# A nanobody against a Gfo/Idh/MocA oxidoreductase

Our target is a Gfo/Idh/MocA family oxidoreductase from Lactobacillaceae, possibly just one domain of it: MKKIKIGLIGLGRIGKMHLQNLANLRDLFEVTAICDPYSAELVELAKQFNISYTTKDYRELLKRPDVEAVAIASATNTHAEIIMAAARAKKNIMCEKPIDTDVARIKEVLKVVAITT

Our starting nanobody is: QVQLQESGGGLVQAGGSLRLSCAASGRTSRYKAFGWFRKAPGKEREFVAAIDWSSGSTYYADSVKGRFAFSRDNAKNTVYLQMNSLKPEDTAVYYCVAIALLDTTESFYLLRPYWGQGTQVTVSS

Computed backbone of the complex, before any changes:
């Protein structure tokens, strides 16, 4: 059974819970990359979960060929920007529930997502 | 799988009105947004209008603002584009697009775009 290779963006307290939950679903997911601009714990978490790549910049995560989907668990005001970048990088997009995109940016999100399909 | 069915296109004289509909059906009733795009011969596909599904807030391209009104019927998973004061330059194939929210895990939605097949709008002088 083929696992979905996931990059996780956002490793605050809730993001760390997501990392553990994804790691527990090993039949479905493989976490290949993690990203947080502020966390001092990235290297230690990568070691703990046997993750081969860390970065502080989600744009670098989006360049990786071993990331097929991104799970967006960062602050809600970053969701629209990261969704648009992930769409341009042709990644599948998983976003933490509930999704809160800036209302002023919904047309830009729609334009980018529509173009990249 | 989500399918979008557009209707309401046709031939109309300049100054006239048309109402486009886009009905969504399939494996989810949850959406982030719907939009309308249009493609005219010899021109690039362009954004026309968007609606945020949860808030109902609407957004328009400058070329249609004040003439077009985007609305929704949540119970029917259907959106409408009321097009008033139509001009020959509005002639195009109009496409509905939806960003669906698909369940994947307890904590995440998968975002997937779906397109309709398009409906022709022709505005004669």
């Amino acid at each position: 059974m083929k696992k979905i290779k996931i990059g996780l963006i956002g490793l605050g307290r809730i993001g760390k819970m997501h990392l553990q939950n994804l790691a527990n679903l090993r039949d479905l997911f493989e976490v290949t990359a993690i990203c947080d601009p502020y966390s001092a714990e990235l290297v230690e978490l990568a070691k703990q979960f046997n993750i081969s790549y860390t970065t502080k910049d989600y744009r670098e995560l989006l360049k990786r060929p071993d990331v097929e989907a991104v799970a967006i668990a960062s602050a809600t005001n970053t969701h629209a920007e990261i969704i648009m970048a992930a769409a341009r990088a042709k990644k599948n997009i998983m976003c933490e529930k509930p999704i809160d995109t800036d209302v002023a940016r919904i047309k830009e999100v729609l334009k980018v997502v529509a173009i990249t399909t | 799988q989500v399918q979008l069915q557009e209707s309401g296109g046709g031939l109309v004289q300049a100054g006239g009105s048309l109402r486009l509909s886009c009905a969504a059906s399939g494996r989810t009733s949850r959406y982030k947004a719907f939009g309308w795009f249009r493609k005219a011969p010899g021109k690039e596909r362009e954004f026309v209008a968007a609606i945020d599904w949860s808030s109902g807030s609407t957004y328009y391209a400058d070329s249609v603002k004040g003439r077009f009104a985007f609305s929704r019927d949540n119970a029917k998973n259907t959106v409408y584009l009321q097009m008033n004061s139509l001009k020959p330059e509005d002639t195009a194939v109009y496409y509905c697009v939806a960003i669906a929210l698909l369940d994947t895990t307890e904590s995440f939605y998968l975002l997937r775009p779906y397109w309709g097949q398009g409906t022709q709008v022709t505005v004669s002088s």

The site has two parts. The binder's CDR3 runs along the target's strand from Asn92 to Glu96 and the loop at Lys97, while its framework, CDR1 and CDR2 cover the target's helix from Val103 to Ala114. Numbering is sequential, not by an antibody scheme.

Every structure and outcome here is computed, and none is measured at the bench. Each step makes substitutions in the best binder so far, the template, and is compared with it.

## Step 1: Tyr59 to Ser

Tyr59 to Ser, in CDR2, comes out ahead in the prediction. Tyrosine lies against the target's Val103, Ile106 and Lys107 and hydrogen-bonds to the Val103 backbone; serine touches only Lys107. Fewer contacts don't explain a gain, though a smaller residue may let the helix settle better. Ser59 enters the template.

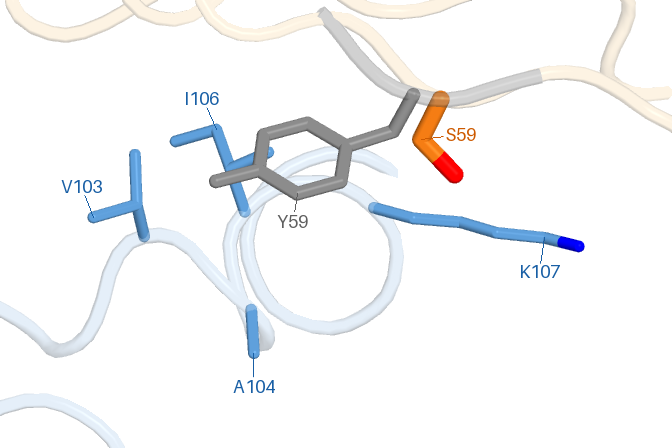
Tyr59 to Ser beside target Val103, Ile106 and Lys107, with the old side chain gray, the new one orange and the target blue. These views use one predicted model apiece and draw its polar contacts as dashes; the text follows the consensus of the predictions, so the two can differ.

## Step 2: Ser59 to Val, Tyr109 to Lys

With Val59 and Lys109, the modelled interaction gets much weaker, and no reliable arrangement emerges. In the template, Tyr109 of CDR3 rests on target Lys97 and Ile99 and pairs its backbone with Cys95. Lysine might repel Lys97, but Val59 could also be responsible. We keep neither.

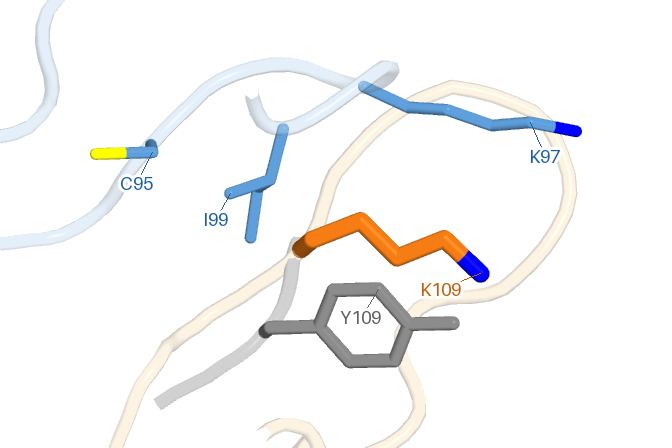
Tyr109 to Lys, with target Cys95, Lys97 and Ile99.

## Step 3: Glu106 to Pro, Pro113 to Phe

Together, Pro106 and Phe113 in CDR3 are predicted to stabilize the complex greatly. Glu106 only grazes target Lys97, whereas Pro106 makes a backbone hydrogen bond to it. Phe113 keeps the contact with target Val113 and trades Thr117 for Ile93, bridging helix and strand.

The binder's Lys32 gains hydrogen bonds to the target backbone at Ile99 and Thr101, and its Arg45 gains one at Ala114. A stiffer loop and better hydrophobic filling may both contribute. The pair joins the template.

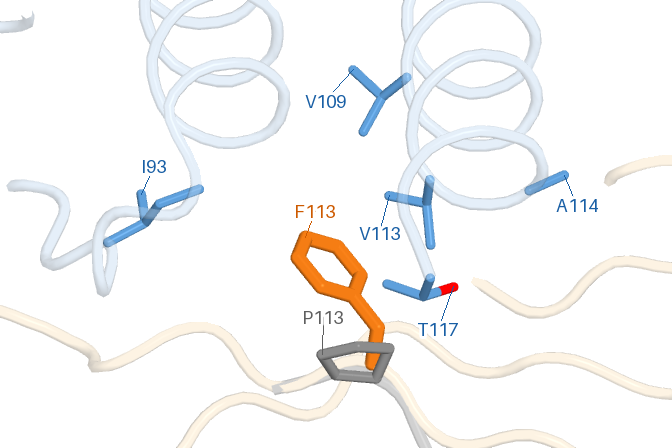
Pro113 to Phe, with target Ile93, Val113 and Thr117.

## Step 4: Leu101 to Phe, Phe108 to His

The predicted effect of Phe101 with His108 is strongly negative, leaving no dependable placement. Leu101 hardly reaches target Ile99, but Phe108 nestles among target His18, Ala71, Ala73, Met94, Cys95 and Glu96. A polar histidine may suit that pocket poorly, although we cannot separate the two substitutions. Both are dropped.

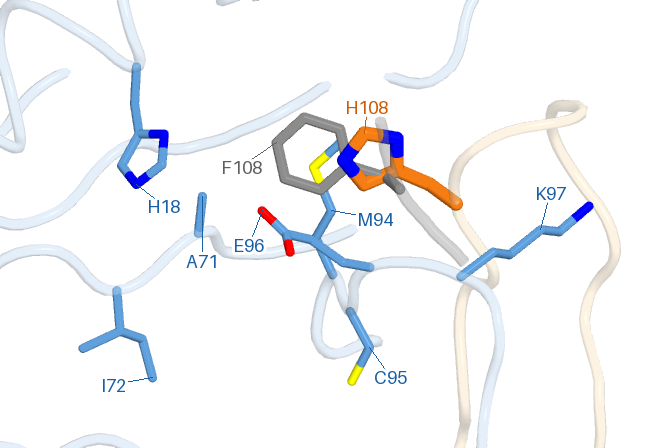
Phe108 to His, with target His18, Ala71, Met94 and Cys95.

## Step 5: Leu110 to Tyr

Leu110 to Tyr comes out behind in the prediction. Leucine merely brushes the target strand; tyrosine contacts Asn92 and Met94 there and hydrogen-bonds to Asn92. However, the binder's Arg112 loses its own bond to Asn92, so the ring may simply displace a useful partner. Leu110 stays.

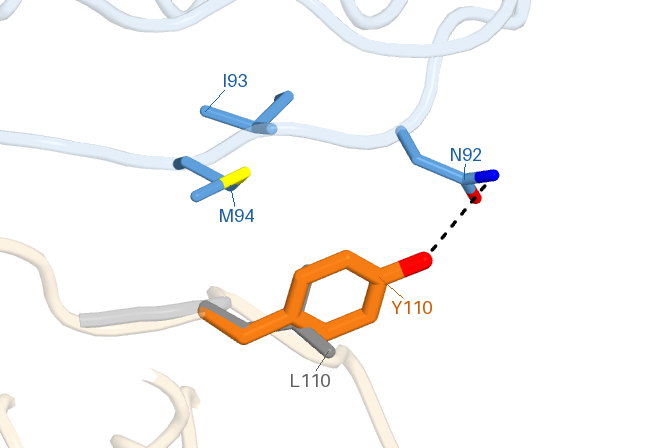
Leu110 to Tyr, with target Asn92, Ile93 and Met94.

## Step 6: Ser107 to Pro

Proline at 107 is predicted to destabilize the complex severely. It touches target His18, but serine's backbone pairing with target Lys97 disappears, as do the binder's Asp103 salt bridge and Thr105 backbone bond to that lysine. Proline has no amide hydrogen and restricts the backbone, which probably disrupts this network. We retain serine.

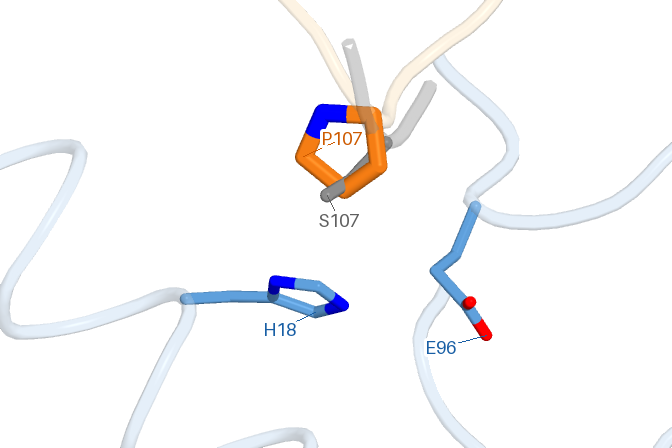
Ser107 to Pro, with target His18 and Glu96.

## Step 7: Asp52 to Ser, Phe113 to Tyr

Ser52 with Tyr113 falls far behind in the prediction. In CDR2, Asp52 leans on target Ile106, which serine scarcely reaches. Tyr113 keeps target Val113 but loses Ile93, perhaps because a hydroxyl is unwelcome between hydrophobic side chains. Either loss could matter, and the template stands.

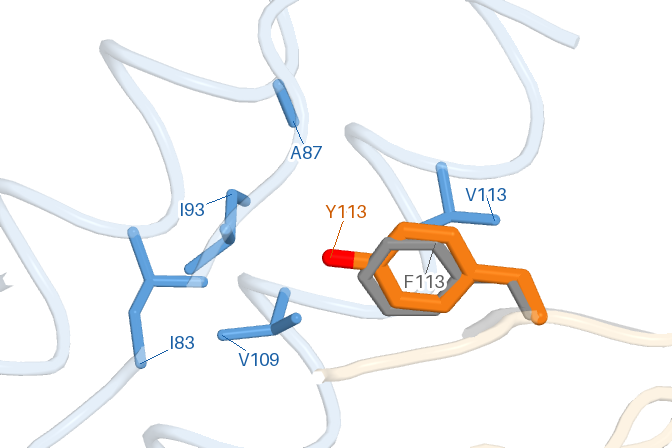
Phe113 to Tyr, with target Ile83, Ile93 and Val113.

## Step 8: Ala33 to Val, Tyr109 to Phe

The modelled interaction weakens sharply with Val33 and Phe109, and the binder's position becomes uncertain. Ala33, in CDR1, sits against target Ile106, where valine may be too bulky. Phe109 removes only a hydroxyl from the ring beside target Lys97, but we cannot assign the blame. Neither is kept.

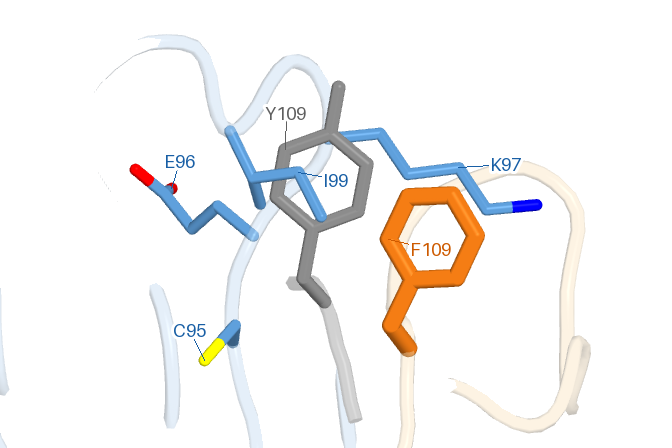
Tyr109 to Phe, with target Cys95, Lys97 and Ile99.

## Step 9: Phe34 to Gly

For Phe34 to Gly, in CDR1, the predicted effect is negative. Both residues make only marginal contact with target Leu110, so the cause is probably indirect: the ring may support the nanobody's own fold. The binder's Arg45 and Pro106 both lose hydrogen bonds to the target. Phe34 remains.

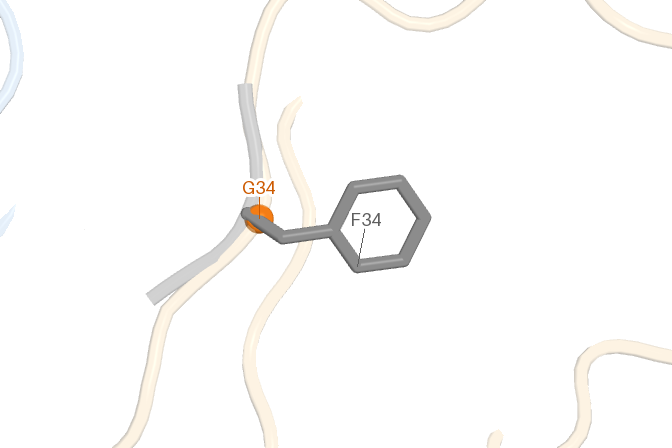
Phe34 to Gly, with no target residue close enough to draw.

## Step 10: Ser107 to Asp, Tyr109 to Asp

Aspartates at 107 and 109 leave the modelled interaction about the same. Both preserve their backbone pairing with the target. Asp107 adds contact with target His18 and a hydrogen bond to Asn21, while Asp109 gives up target Ile99 and forms a salt bridge with Lys97. Polar gains may offset lost packing. The template is unchanged.

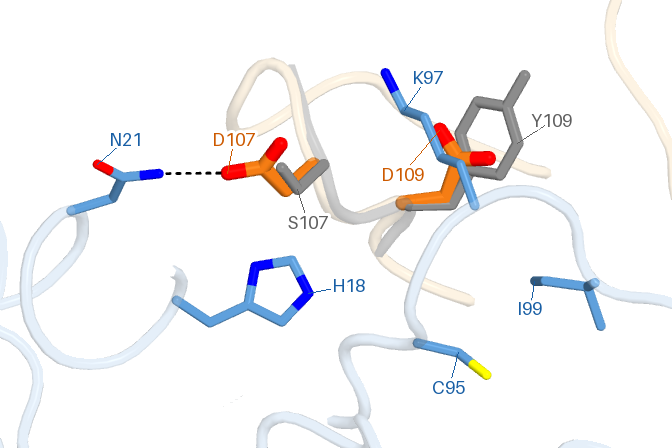
Ser107 to Asp and Tyr109 to Asp, with target His18, Asn21 and Lys97.

## Step 11: Ser59 to Tyr

Returning tyrosine to 59 is predicted to destabilize the complex greatly. Ser59 now touches target Val103, but tyrosine finds no lasting contact. The binder shifts, and its Lys32 loses the bonds to target Ile99 and Thr101. As in step 1, the smaller residue seems easier to accommodate, and we keep it.

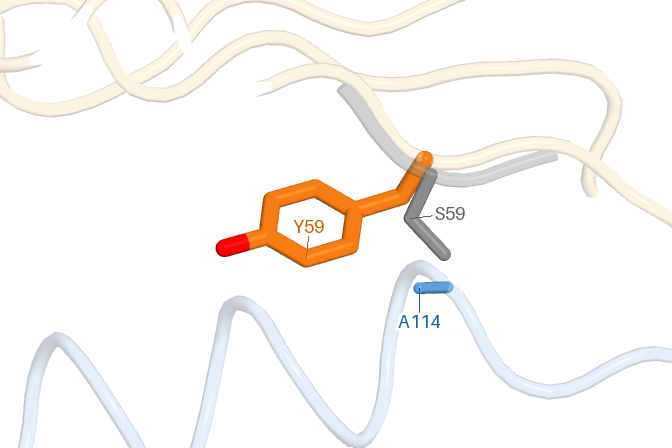
Ser59 to Tyr, with the old binder laid onto the new pose and target Ala114 drawn.

## Step 12: Phe108 to Met, Leu111 to Met

With methionines at 108 and 111, the modelled interaction gets far weaker. Met108 occupies the pocket but misses target Ala73. Met111 still pairs with target Ile93 but loses Ile83. These flexible chains may fill the hollows less well than a ring and a branched leucine. We discard both.

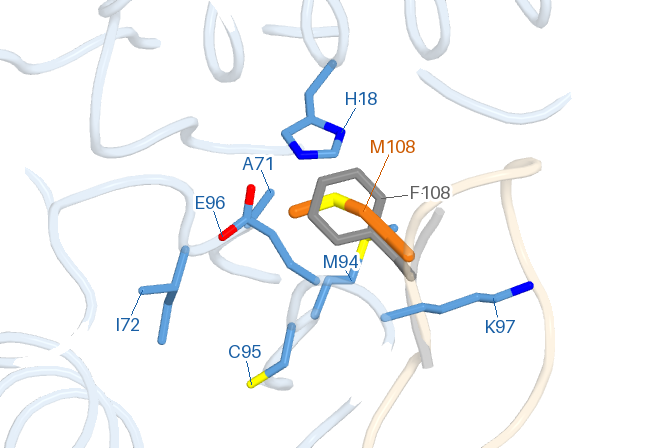
Phe108 to Met, with target His18, Ala71, Met94 and Cys95.

## Step 13: Lys32 to Ile, Ala33 to Ile

Isoleucines at 32 and 33 have a large negative predicted effect. Ile32 cannot reproduce lysine's hydrogen bonds to target Ile99 and Thr101, and touches Val103 instead. Position 33 moves from target Ile106 to Lys107 and Leu110 as the binder shifts. Lost anchoring, added bulk or both may be responsible. The template holds.

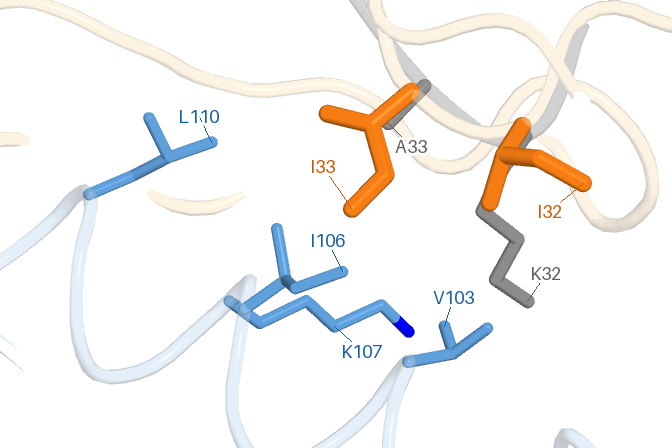
Lys32 to Ile and Ala33 to Ile, with the old binder laid onto the new pose, beside target Val103, Ile106, Lys107 and Leu110.

## Step 14: Ser107 to Gly, Arg112 to Ser

Gly107 with Ser112 comes out roughly level in the prediction. Glycine preserves the backbone pairing with target Lys97, suggesting that the serine side chain is dispensable. Ser112 loses arginine's bond to target Asn92, so losing that bond may not be enough to explain step 5. Neither substitution is adopted.

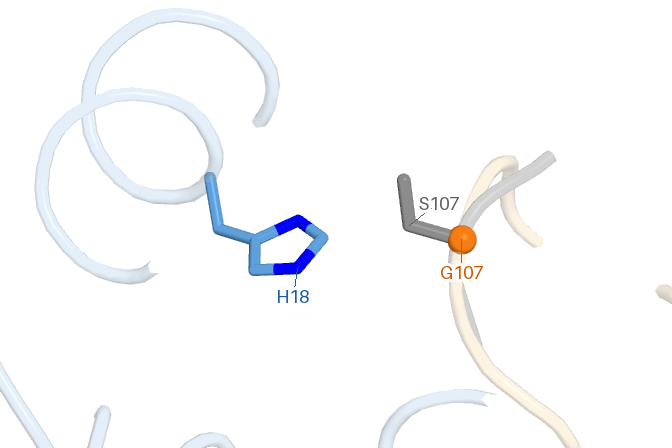
Ser107 to Gly, with target His18.

## Step 15: Phe108 to Val, Leu110 to Ile

Val108 with Ile110 lands far behind in the prediction. Valine reaches only target Met94, leaving most of the pocket empty, while Ile110 picks up target Ile4 and Met94. The vacated pocket is the likelier cause, though it is not tested alone. We keep the template.

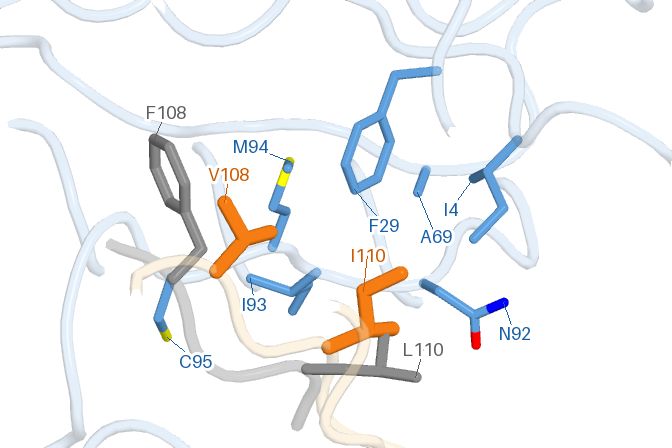
Phe108 to Val and Leu110 to Ile, with target Ile4, Met94 and Cys95.

## Step 16: Ser59 to Tyr, Phe113 to Pro

Restoring Tyr59 and Pro113 makes the modelled interaction much weaker. Both recover their starting contacts, but the reach to target Ile93 from 113 is gone, along with the Lys32 and Arg45 bonds gained in step 3. Pro106 alone evidently cannot sustain the predicted improvement. Both reversions are dropped.

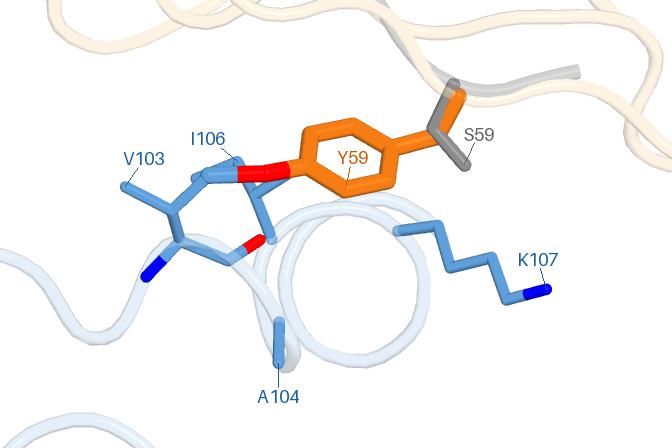
Ser59 to Tyr, with target Val103, Ile106 and Lys107.

## What this target wants

The best design, from step 3, carries Ser59, Pro106 and Phe113. It comes out far ahead of the start in the prediction, with a confidently modelled interface: QVQLQESGGGLVQAGGSLRLSCAASGRTSRYKAFGWFRKAPGKEREFVAAIDWSSGSTSYADSVKGRFAFSRDNAKNTVYLQMNSLKPEDTAVYYCVAIALLDTTPSFYLLRFYWGQGTQVTVSS

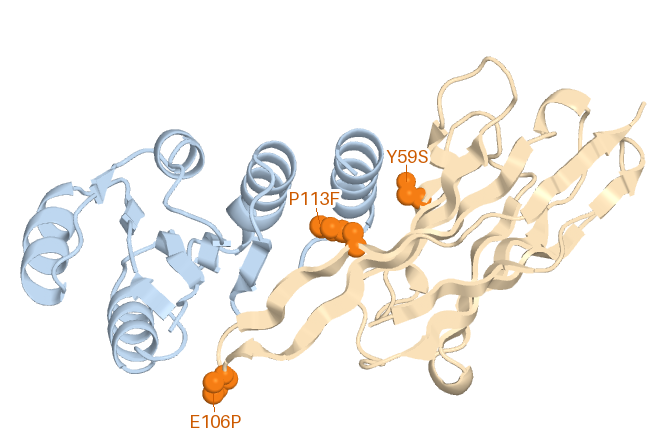
The final complex, with the target pale blue, the binder pale orange and the changed side chains as orange spheres.

The predictions favor a CDR3 whose backbone pairs with target Lys97, Cys95 and Ile93 through positions 107, 109 and 111, with Asp103 supplying a salt bridge to Lys97. They favor Phe108 in the pocket, Leu111 against target Ile83, and Phe113 between strand and helix, accompanied by Pro106. Along the helix, they favor Lys32 for hydrogen bonding and small residues at 33 and 59, while binder Phe37, Phe47, Val97 and Ile99 provide hydrophobic cover. Much of this evidence comes from paired substitutions, and some of these positions are never varied.

There appears to be some freedom at 107 and 112, and 109 accepts aspartate alongside Asp107. The clearest things to avoid, each predicted to do harm on its own, are proline at 107, tyrosine at 59 or 110, and glycine at 34.